Substitutions in a nanobody directed at a phage tail assembly chaperone

Target, a phage tail assembly chaperone protein from Hyphomicrobiales: MSNKFGSLVADVAKPFRVELIDPTTEDVIRDKAGRAAYIDVWAADSDQARQYGKQKRKELNLRIKQSRNGKVEPDDAFEANIAMCAVITADWYLVDRLSREPIDVPCTPENAADLYSPSGMSWIFVQVWSEANNAANFLQKPPTTSPATPKLSSDLLPK

Starting nanobody: EVQLVESGGGLVQAGGFLRLSCELRGSKYKYYPIAWFRQAPGKEREFVAGMLMFTEYAEFVKGRFTISRDNAKSTVYLQMSSLKPEDTAIYFCARNGYGWYLSDEDDYDYWGRGTQVTVSS

Modelled complex:
């Protein structure tokens, strides 16, 4: 479906594949066959993220209405970002860094939140969240440019 | 080994602006949380702004300072505007190791040597 703003609009229907990097080697984590570990993530401004944000605001408003003094402490912003990152996690292929064996844990919001939590040394969270917030990952890239315009040959120039 | 190199400090008149840079060297891994702290003479070092994929600002700089990041250059910037004499301090760039809270100084493993910002009236 085309839109009136063309290529200025991000492709929010397609998740971005984050190939997981081992911070100790600075290389992509791979299984024994060479297949990269990855997490597929929707944009942080996706419809999935917006729906979660709306639900969190609705919950906050309800708690304010139920409070006698109208005061409720907001959730920790860091924990809120982990929860949102879990909601926008679409799929994954996880690999143990040391054994290089696949980790067969289903990609669910609960398991994603556990994977991203502080108790797990969430070095994975920072990679996934960083790429989810990078708008360039969700925009149509320009075509590769053709070779430069052919130069005028010296054979065509007067002596 | 990881090194943080600050630049862009200097002398500026009140109401002016500066842009500080913090370059991460010694690693191609780009997913580290980075923050700015500052320390005025005779005062404790205090959090200014930080990034862990989201931004956080100390209340005293909100609306005046902006933190940004260029992962391709491994560089974090602090754009300072509407500078006041109270902003005079040594500004330090710090990298959070694996901690979760941007404003917690104890979560930062690597520190730059600092760059002096002086705001004259």
């Amino acid at each position: 479906m085309s839109n009136k703003f063309g290529s200025l609009v991000a492709d929010v229907a397609k998740p971005f594949r984050v190939e997981l990097i081992d911070p100790t080697t600075e290389d992509v984590i791979r299984d024994k066959a060479g297949r990269a570990a990855y997490i597929d993530v929707w944009a942080a401004d996706s419809d999935q993220a917006r729906q979660y944000g709306k639900q969190k605001r609705k919950e906050l408003n309800l708690r304010i209405k139920q409070s006698r003094n109208g005061k409720v402490e907001p959730d920790d912003a860091f924990e809120a970002n982990i929860a949102m990152c879990a909601v926008i996690t679409a799929d994954w292929y996880l690999v143990d860094r040391l054994s290089r064996e696949p980790i067969d844990v289903p990609c669910t919001p609960e398991n994603a939140a556990d994977l991203y939590s502080p108790s797990g040394m969430s070095w994975i969270f920072v990679q996934v969240w960083s790429e989810a917030n990078n708008a360039a990952n969700f925009l149509q890239k320009p075509p590769t440019t053709s070779p430069a315009t052919p130069k005028l040959s010296s054979d065509l120039l007067p002596k | 080994e990881v090194q943080l190199v600050e630049s862009g400090g200097g002398l500026v008149q009140a109401g002016g602006f500066l842009r500080l840079s913090c370059e991460l060297r010694g690693s191609k891994y780009k997913y580290y949380p980075i923050a700015w702290f500052r320390q005025a003479p005779g005062k404790e070092r205090e959090f200014v702004a930080g990034m862990l994929m989201f931004t956080e600002y100390a209340e005293f700089v909100k609306g005046r300072f902006t933190i940004s990041r260029d992962n391709a250059k491994s560089t974090v910037y602090l754009q300072m505007s509407s500078l006041k004499p109270e902003d005079t301090a040594i500004y330090f760039c710090a990298r959070n190791g694996y901690g979760w809270y941007l404003s917690d100084e104890d979560d930062y493993d690597y520190w730059g040597r600092g760059t002096q910002v002086t705001v004259s009236s």

The site comprised helical target residues (F78, I82, W123, F125–Q127 and W129–E131) and loop residues (I21–P23, E26, D27, P118, M121 and S122). The starting nanobody, which was the initial lead, met it through CDR1 (S27–Y31), CDR2 (L52 and M53) and CDR3 (W100). Numbering is sequential along each chain, rather than by an antibody scheme, and all substitutions are in the nanobody. Every structure and binding outcome described here was computed, and none was measured.

1. S27D+Y29F+W100E reduced predicted binding, and the mutant could not be placed reliably on the target. In the lead, S27 hydrogen-bonded to target E26, Y29 to target Q127, and W100 lay against target F78, I82, P118, S122 and F125. Burying a carboxylate in that largely hydrophobic patch was probably costly, although the CDR1 substitutions may also have contributed.

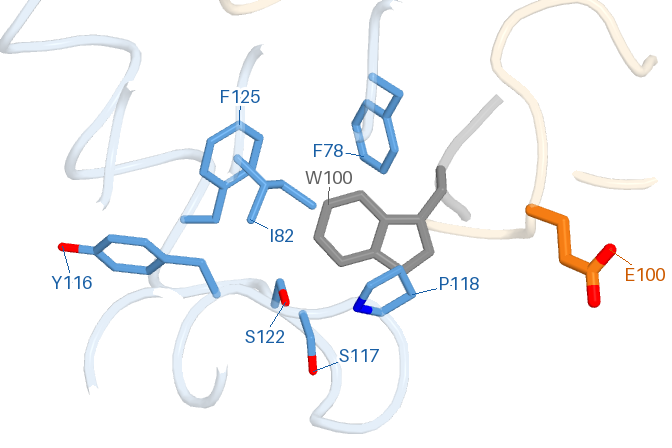
W100E, laid onto the starting pose near target F78, I82, P118 and F125, with the old side chain gray, the new one orange and target residues blue. The close-ups each come from a single predicted structure, whose polar contacts are dashed; only those that persist from model to model count as bonds in the text.

2. M53F+F54H+Y98L+E105P improved predicted binding and became the current lead, in a shifted pose. In CDR2, F53 retained the methionine's contacts with target W129 and S130 and also reached F125 and V126. In CDR3, L98 formed a backbone hydrogen bond to target S122, where Y98 had made no stable contact. Neither H54 nor P105 engaged the target consistently. The broader hydrophobic contact and the new bond were plausible contributors, but neither was tested alone.

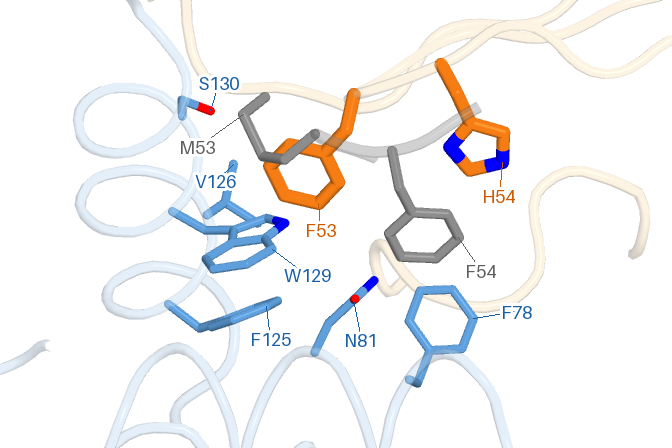
M53F and F54H with target F78, N81, F125, V126, W129 and S130.

3. With Y29H+F53L+L98V+Y101S, computed binding went down sharply, and no dependable pose emerged. Y29 had rested on target I21, P23 and E26 while bonding to Q127, an arrangement that the shorter, more polar histidine might not reproduce. The other side chains also shrank, so the loss could not be assigned to one position.

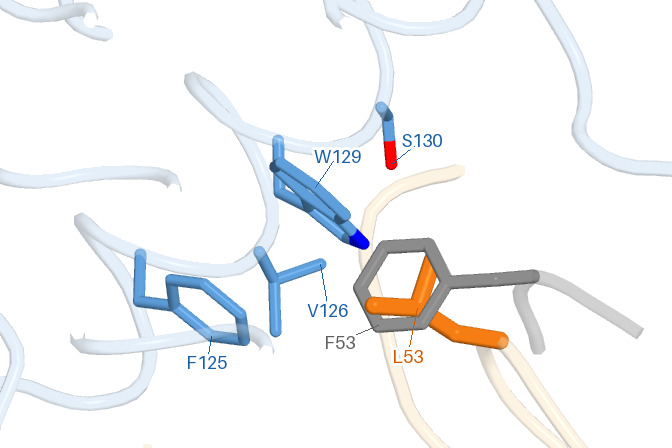
F53L with target F125, V126, W129 and S130.

4. S27Y+F53E+G99R was predicted to diminish binding greatly, leaving the complex without a credible model. F53E brought a charge to the hydrophobic surface of target F125, V126 and W129, a likely penalty. S27Y also replaced the small hydrogen-bond partner of target E26, and G99R added a long, charged side chain to CDR3.

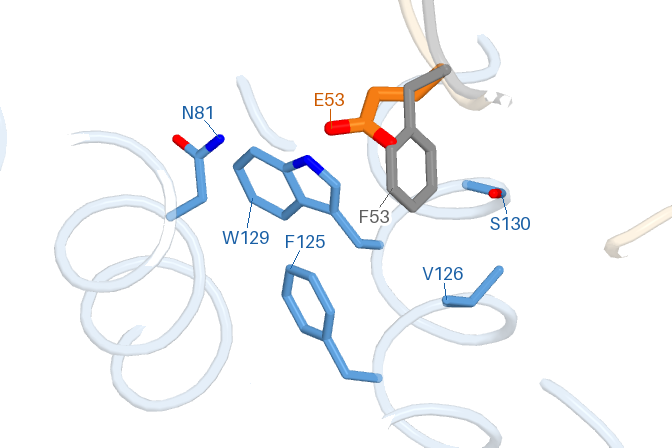
F53E with target N81, F125, V126, W129 and S130.

5. F53L+W100Y left predicted binding essentially unchanged, and the lead was retained. L53 kept target W129 and S130 but lost F125 and V126, while Y100 kept target F78 and S122 but lost P118 and F125. The thinner contacts did not explain the level outcome. This tolerance did suggest that F53L alone had not caused the loss in mutant 3.

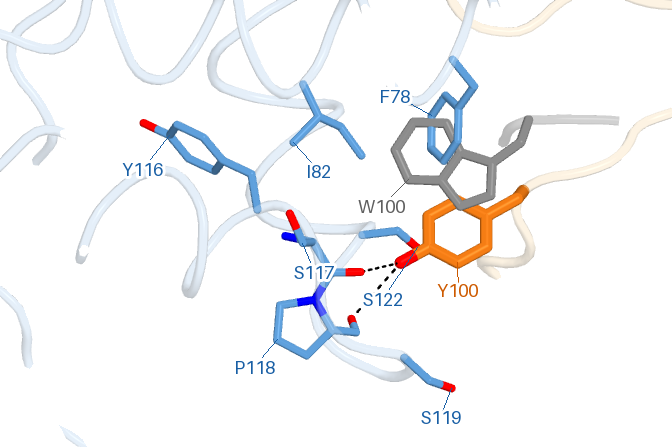
W100Y with target F78, I82, P118 and S122.

6. The modelled interface improved markedly with P33A+G99N+W100F, which became the current lead. F100 gave up the tryptophan's contact with target P118, kept F78, S122 and F125, and added I82 and V126. N99 only grazed target S122 and V126, and A33 had no lasting contact. Elsewhere, H54 settled against target F78, and L98 formed a backbone-to-backbone hydrogen bond with target W123. A compact, nonpolar ring may have seated the loop better, though the other substitutions could also have reshaped the binding surface.

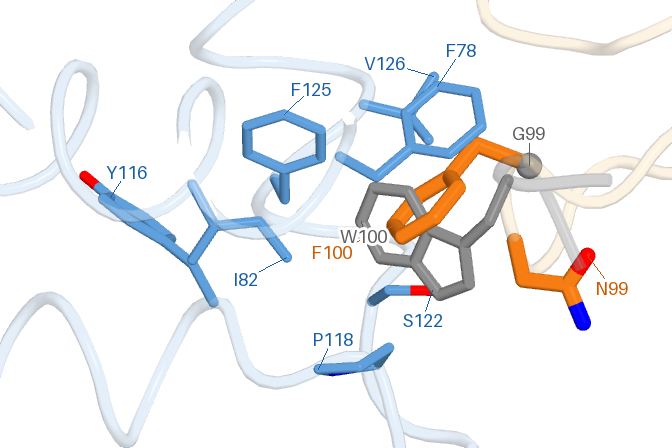
W100F and G99N with target F78, I82, P118, S122, F125 and V126.

7. Y29F+K30R+H54I+G97E was expected to reduce affinity substantially, and its placement was uncertain. Y29F removed the hydroxyl available to bond with target Q127, and G97E put a charge beside target P23 and W123. K30R preserved the charge that had paired with target E131 but changed its geometry, while H54I removed the ring lying on target F78. Any of these could have mattered.

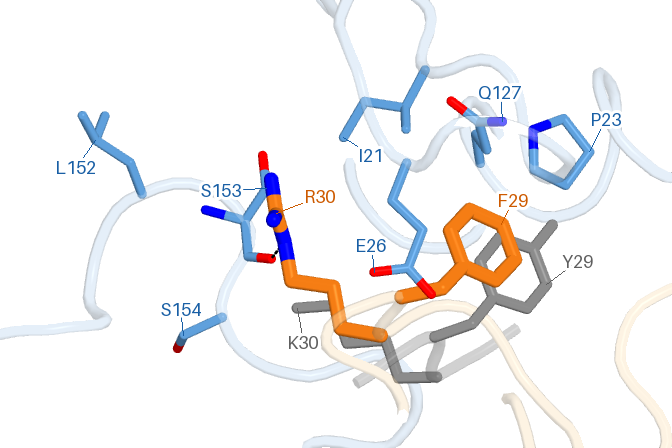
Y29F and K30R with target I21, P23, E26 and Q127.

8. Y31M+F100M caused a large fall in computed binding, with no well-defined complex. Y31 had lain along target Q127, S130 and E131 and hydrogen-bonded to E131, while F100 had occupied the patch around target F78 and F125. Flexible methionines presumably could not replace the flat rings at one or both positions, despite being hydrophobic.

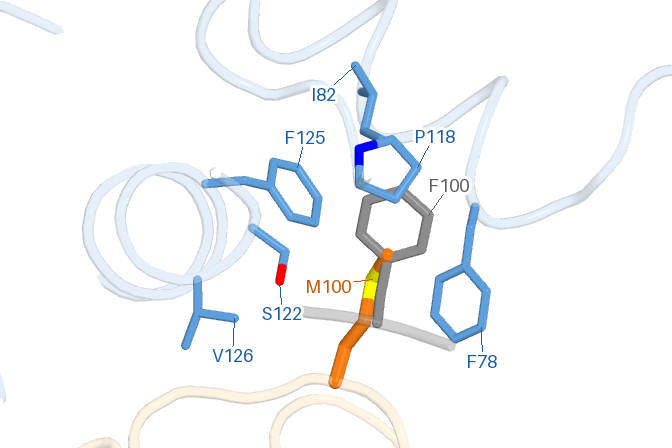
F100M with target F78, I82, P118, S122, F125 and V126.

9. Predicted binding was strongly reduced by S27R+Y29D+N99I, for which no trustworthy pose was obtained. Y29D removed the ring covering target I21 and P23 and introduced a negative charge near target E26, a probable source of repulsion. Any attraction between R27 and that glutamate was evidently insufficient. The effect of N99I, at the margin of the interface, could not be separated.

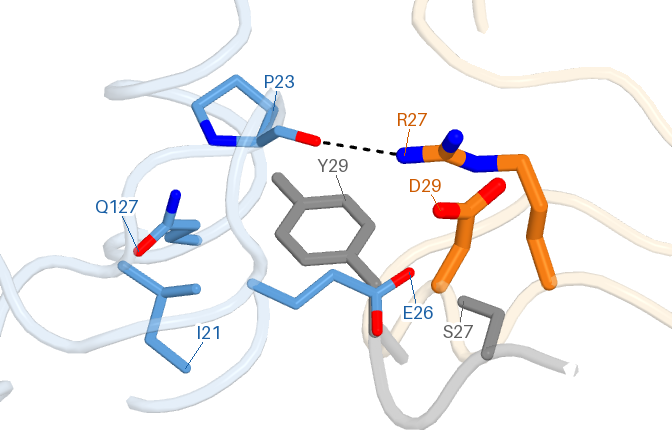
Y29D and S27R with target I21, P23, E26 and Q127.

10. The modelled interface deteriorated severely with Y29L+Y31M+N99Y, and the nanobody's position was unresolved. Both CDR1 replacements were hydrophobic, but neither side chain could reproduce the tyrosines' hydrogen bonds to target Q127 and E131. Greasy bulk alone appeared inadequate here, although Y99 might also have crowded CDR3.

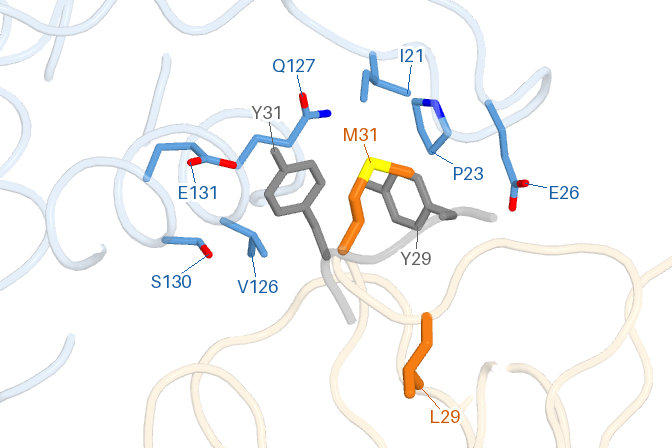
Y31M and Y29L with target I21, P23, E26, Q127, S130 and E131.

11. S27I+K28R+Y31F+G97N lowered computed binding considerably, and the pose moved. I27 lost the serine's hydrogen bond to target E26, and F31 kept the tyrosine's packing but lost its bond to target E131. R28 exchanged a backbone hydrogen bond to target E26 for a salt bridge, kept the bridge to D27 and bonded to the backbone of T25. N97 bonded to the backbone of target P23. These new polar contacts apparently did not offset the lost ones or the altered pose.

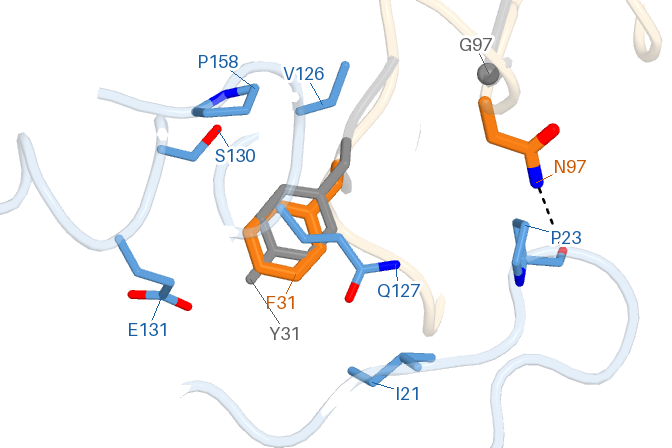
Y31F and G97N with target P23, Q127, S130 and E131.

12. Y29K+F53V+H54K+Y101A was predicted to weaken binding drastically and gave no reliable docked arrangement. Rings were removed from contacts with target I21 and P23 (Y29), V126 and W129 (F53), and F78 (H54), whereas Y101 had shown no stable contact. Lysine at 29 might have complemented target E26, but the combined loss of packing probably outweighed any such benefit.

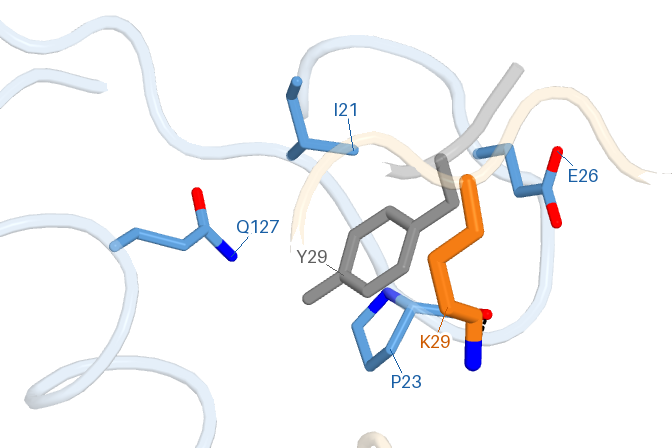
Y29K with target I21, P23, E26 and Q127.

13. For Y31S+L52V+L98Y+F100Y, computed binding dropped steeply and the nanobody shifted. S31 lost the tyrosine's packing and its bond to target E131, V52 only brushed target V126, and Y100 no longer reached target I82. Y98 preserved the leucine's contact with target P23 and its backbone bond to W123. K28 also disengaged from target E26, and Y29 from P23. Because tyrosine at 100 had been tolerated in mutant 5, the smaller side chains at 31 and 52 were the likelier causes.

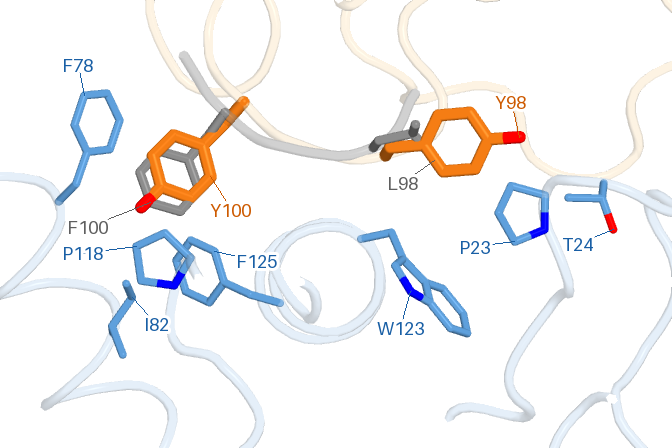
F100Y and L98Y with target P23, F78, I82, W123 and F125.

14. G97V+D104N was predicted to boost binding and was adopted as the current lead. G97 had only skimmed target P23 and W123, whereas V97 packed against P23, and the neighbouring L98 gained contact with target M121. A small hydrophobic side chain plausibly suited the proline ring. Position 104 stayed clear of the target, but removing its negative charge might have helped indirectly at this acidic site.

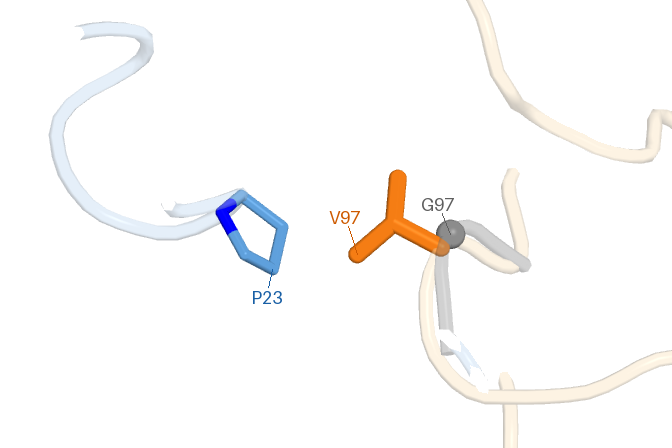
G97V with target P23.

15. Y31D+Y101P was expected to reduce affinity by a wide margin, and it displaced the pose. D31 touched target V126 and Q127 but lost S130 and E131, the latter perhaps through charge repulsion. Y101, which in the current lead lay against target F78 and P118, gave way to a proline with no persistent contact. L98 lost its backbone bond to target W123 and F100 its contact with I82, consistent with proline distorting CDR3.

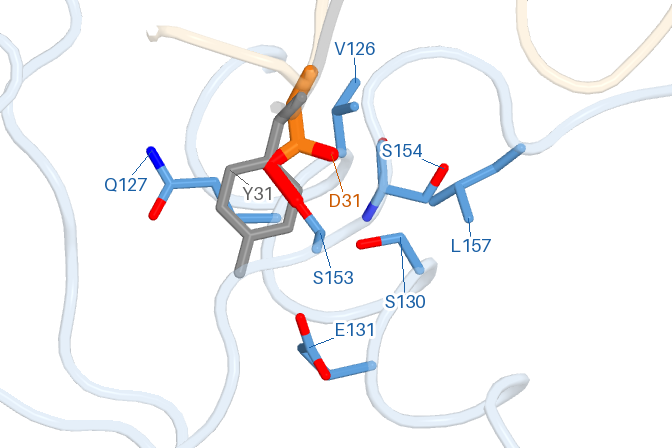
Y31D with target V126, Q127, S130 and E131.

16. With Y29R+V97Q, predicted binding was greatly reduced, and no pose could be assigned with confidence. Both Y29 and V97 had packed on target P23. Replacing them with long, polar side chains probably removed this hydrophobic support, and proximity to target E26 did not appear to make arginine an adequate substitute.

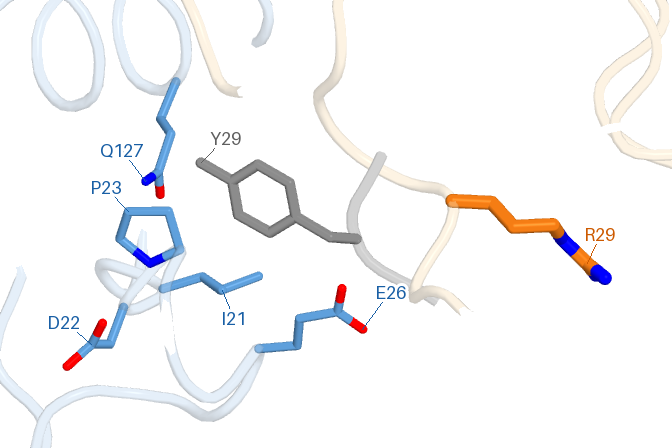
Y29R with target I21, D22, P23, E26 and Q127.

The best design overall was mutant 14, which carried P33A+M53F+F54H+G97V+Y98L+G99N+W100F+D104N+E105P. Its interface was modelled with confidence, and its predicted binding was far better than that of the starting nanobody.

Final nanobody: EVQLVESGGGLVQAGGFLRLSCELRGSKYKYYAIAWFRQAPGKEREFVAGMLFHTEYAEFVKGRFTISRDNAKSTVYLQMSSLKPEDTAIYFCARNVLNFYLSNPDDYDYWGRGTQVTVSS

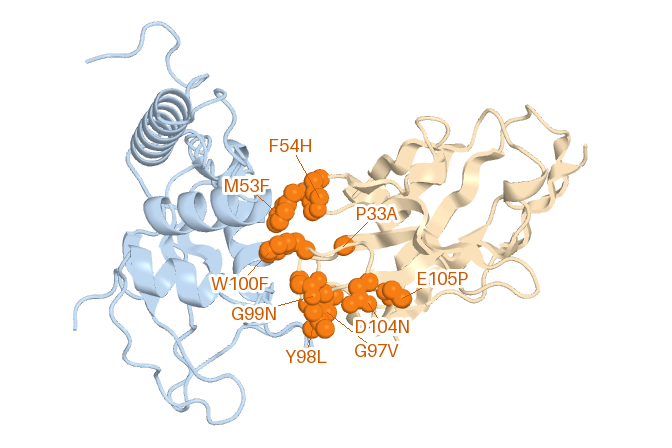
The final complex, with the target pale blue, the nanobody pale orange and side chains differing from the start shown as orange spheres.

Overall, the predictions favored preserving the polar and aromatic contacts of CDR1. S27 and K28 engaged target E26, K28 paired with D27, and K30 paired with E131. Tyrosine was preferred at 29 and 31, where it combined ring packing with hydrogen bonds to target Q127 and E131, respectively. Every mutant that altered either tyrosine had lower computed binding, although each also carried other substitutions.

In CDR2 and CDR3, the predictions mainly favored hydrophobic fit. This meant leucine at 52 against target V126, phenylalanine or perhaps leucine at 53 against W129 and S130, and an aromatic ring at 100, preferably phenylalanine, against F78, I82 and F125. H54 and Y101 added ring contacts with target F78, valine suited 97 beside target P23, and L98 contributed packing on M121 and a backbone bond to W123. Changes to avoid, judged from the combinations modelled, were loss of the CDR1 tyrosines, acidic residues facing the hydrophobic patches or target E26 and E131, polar side chains at 97, and proline at 101.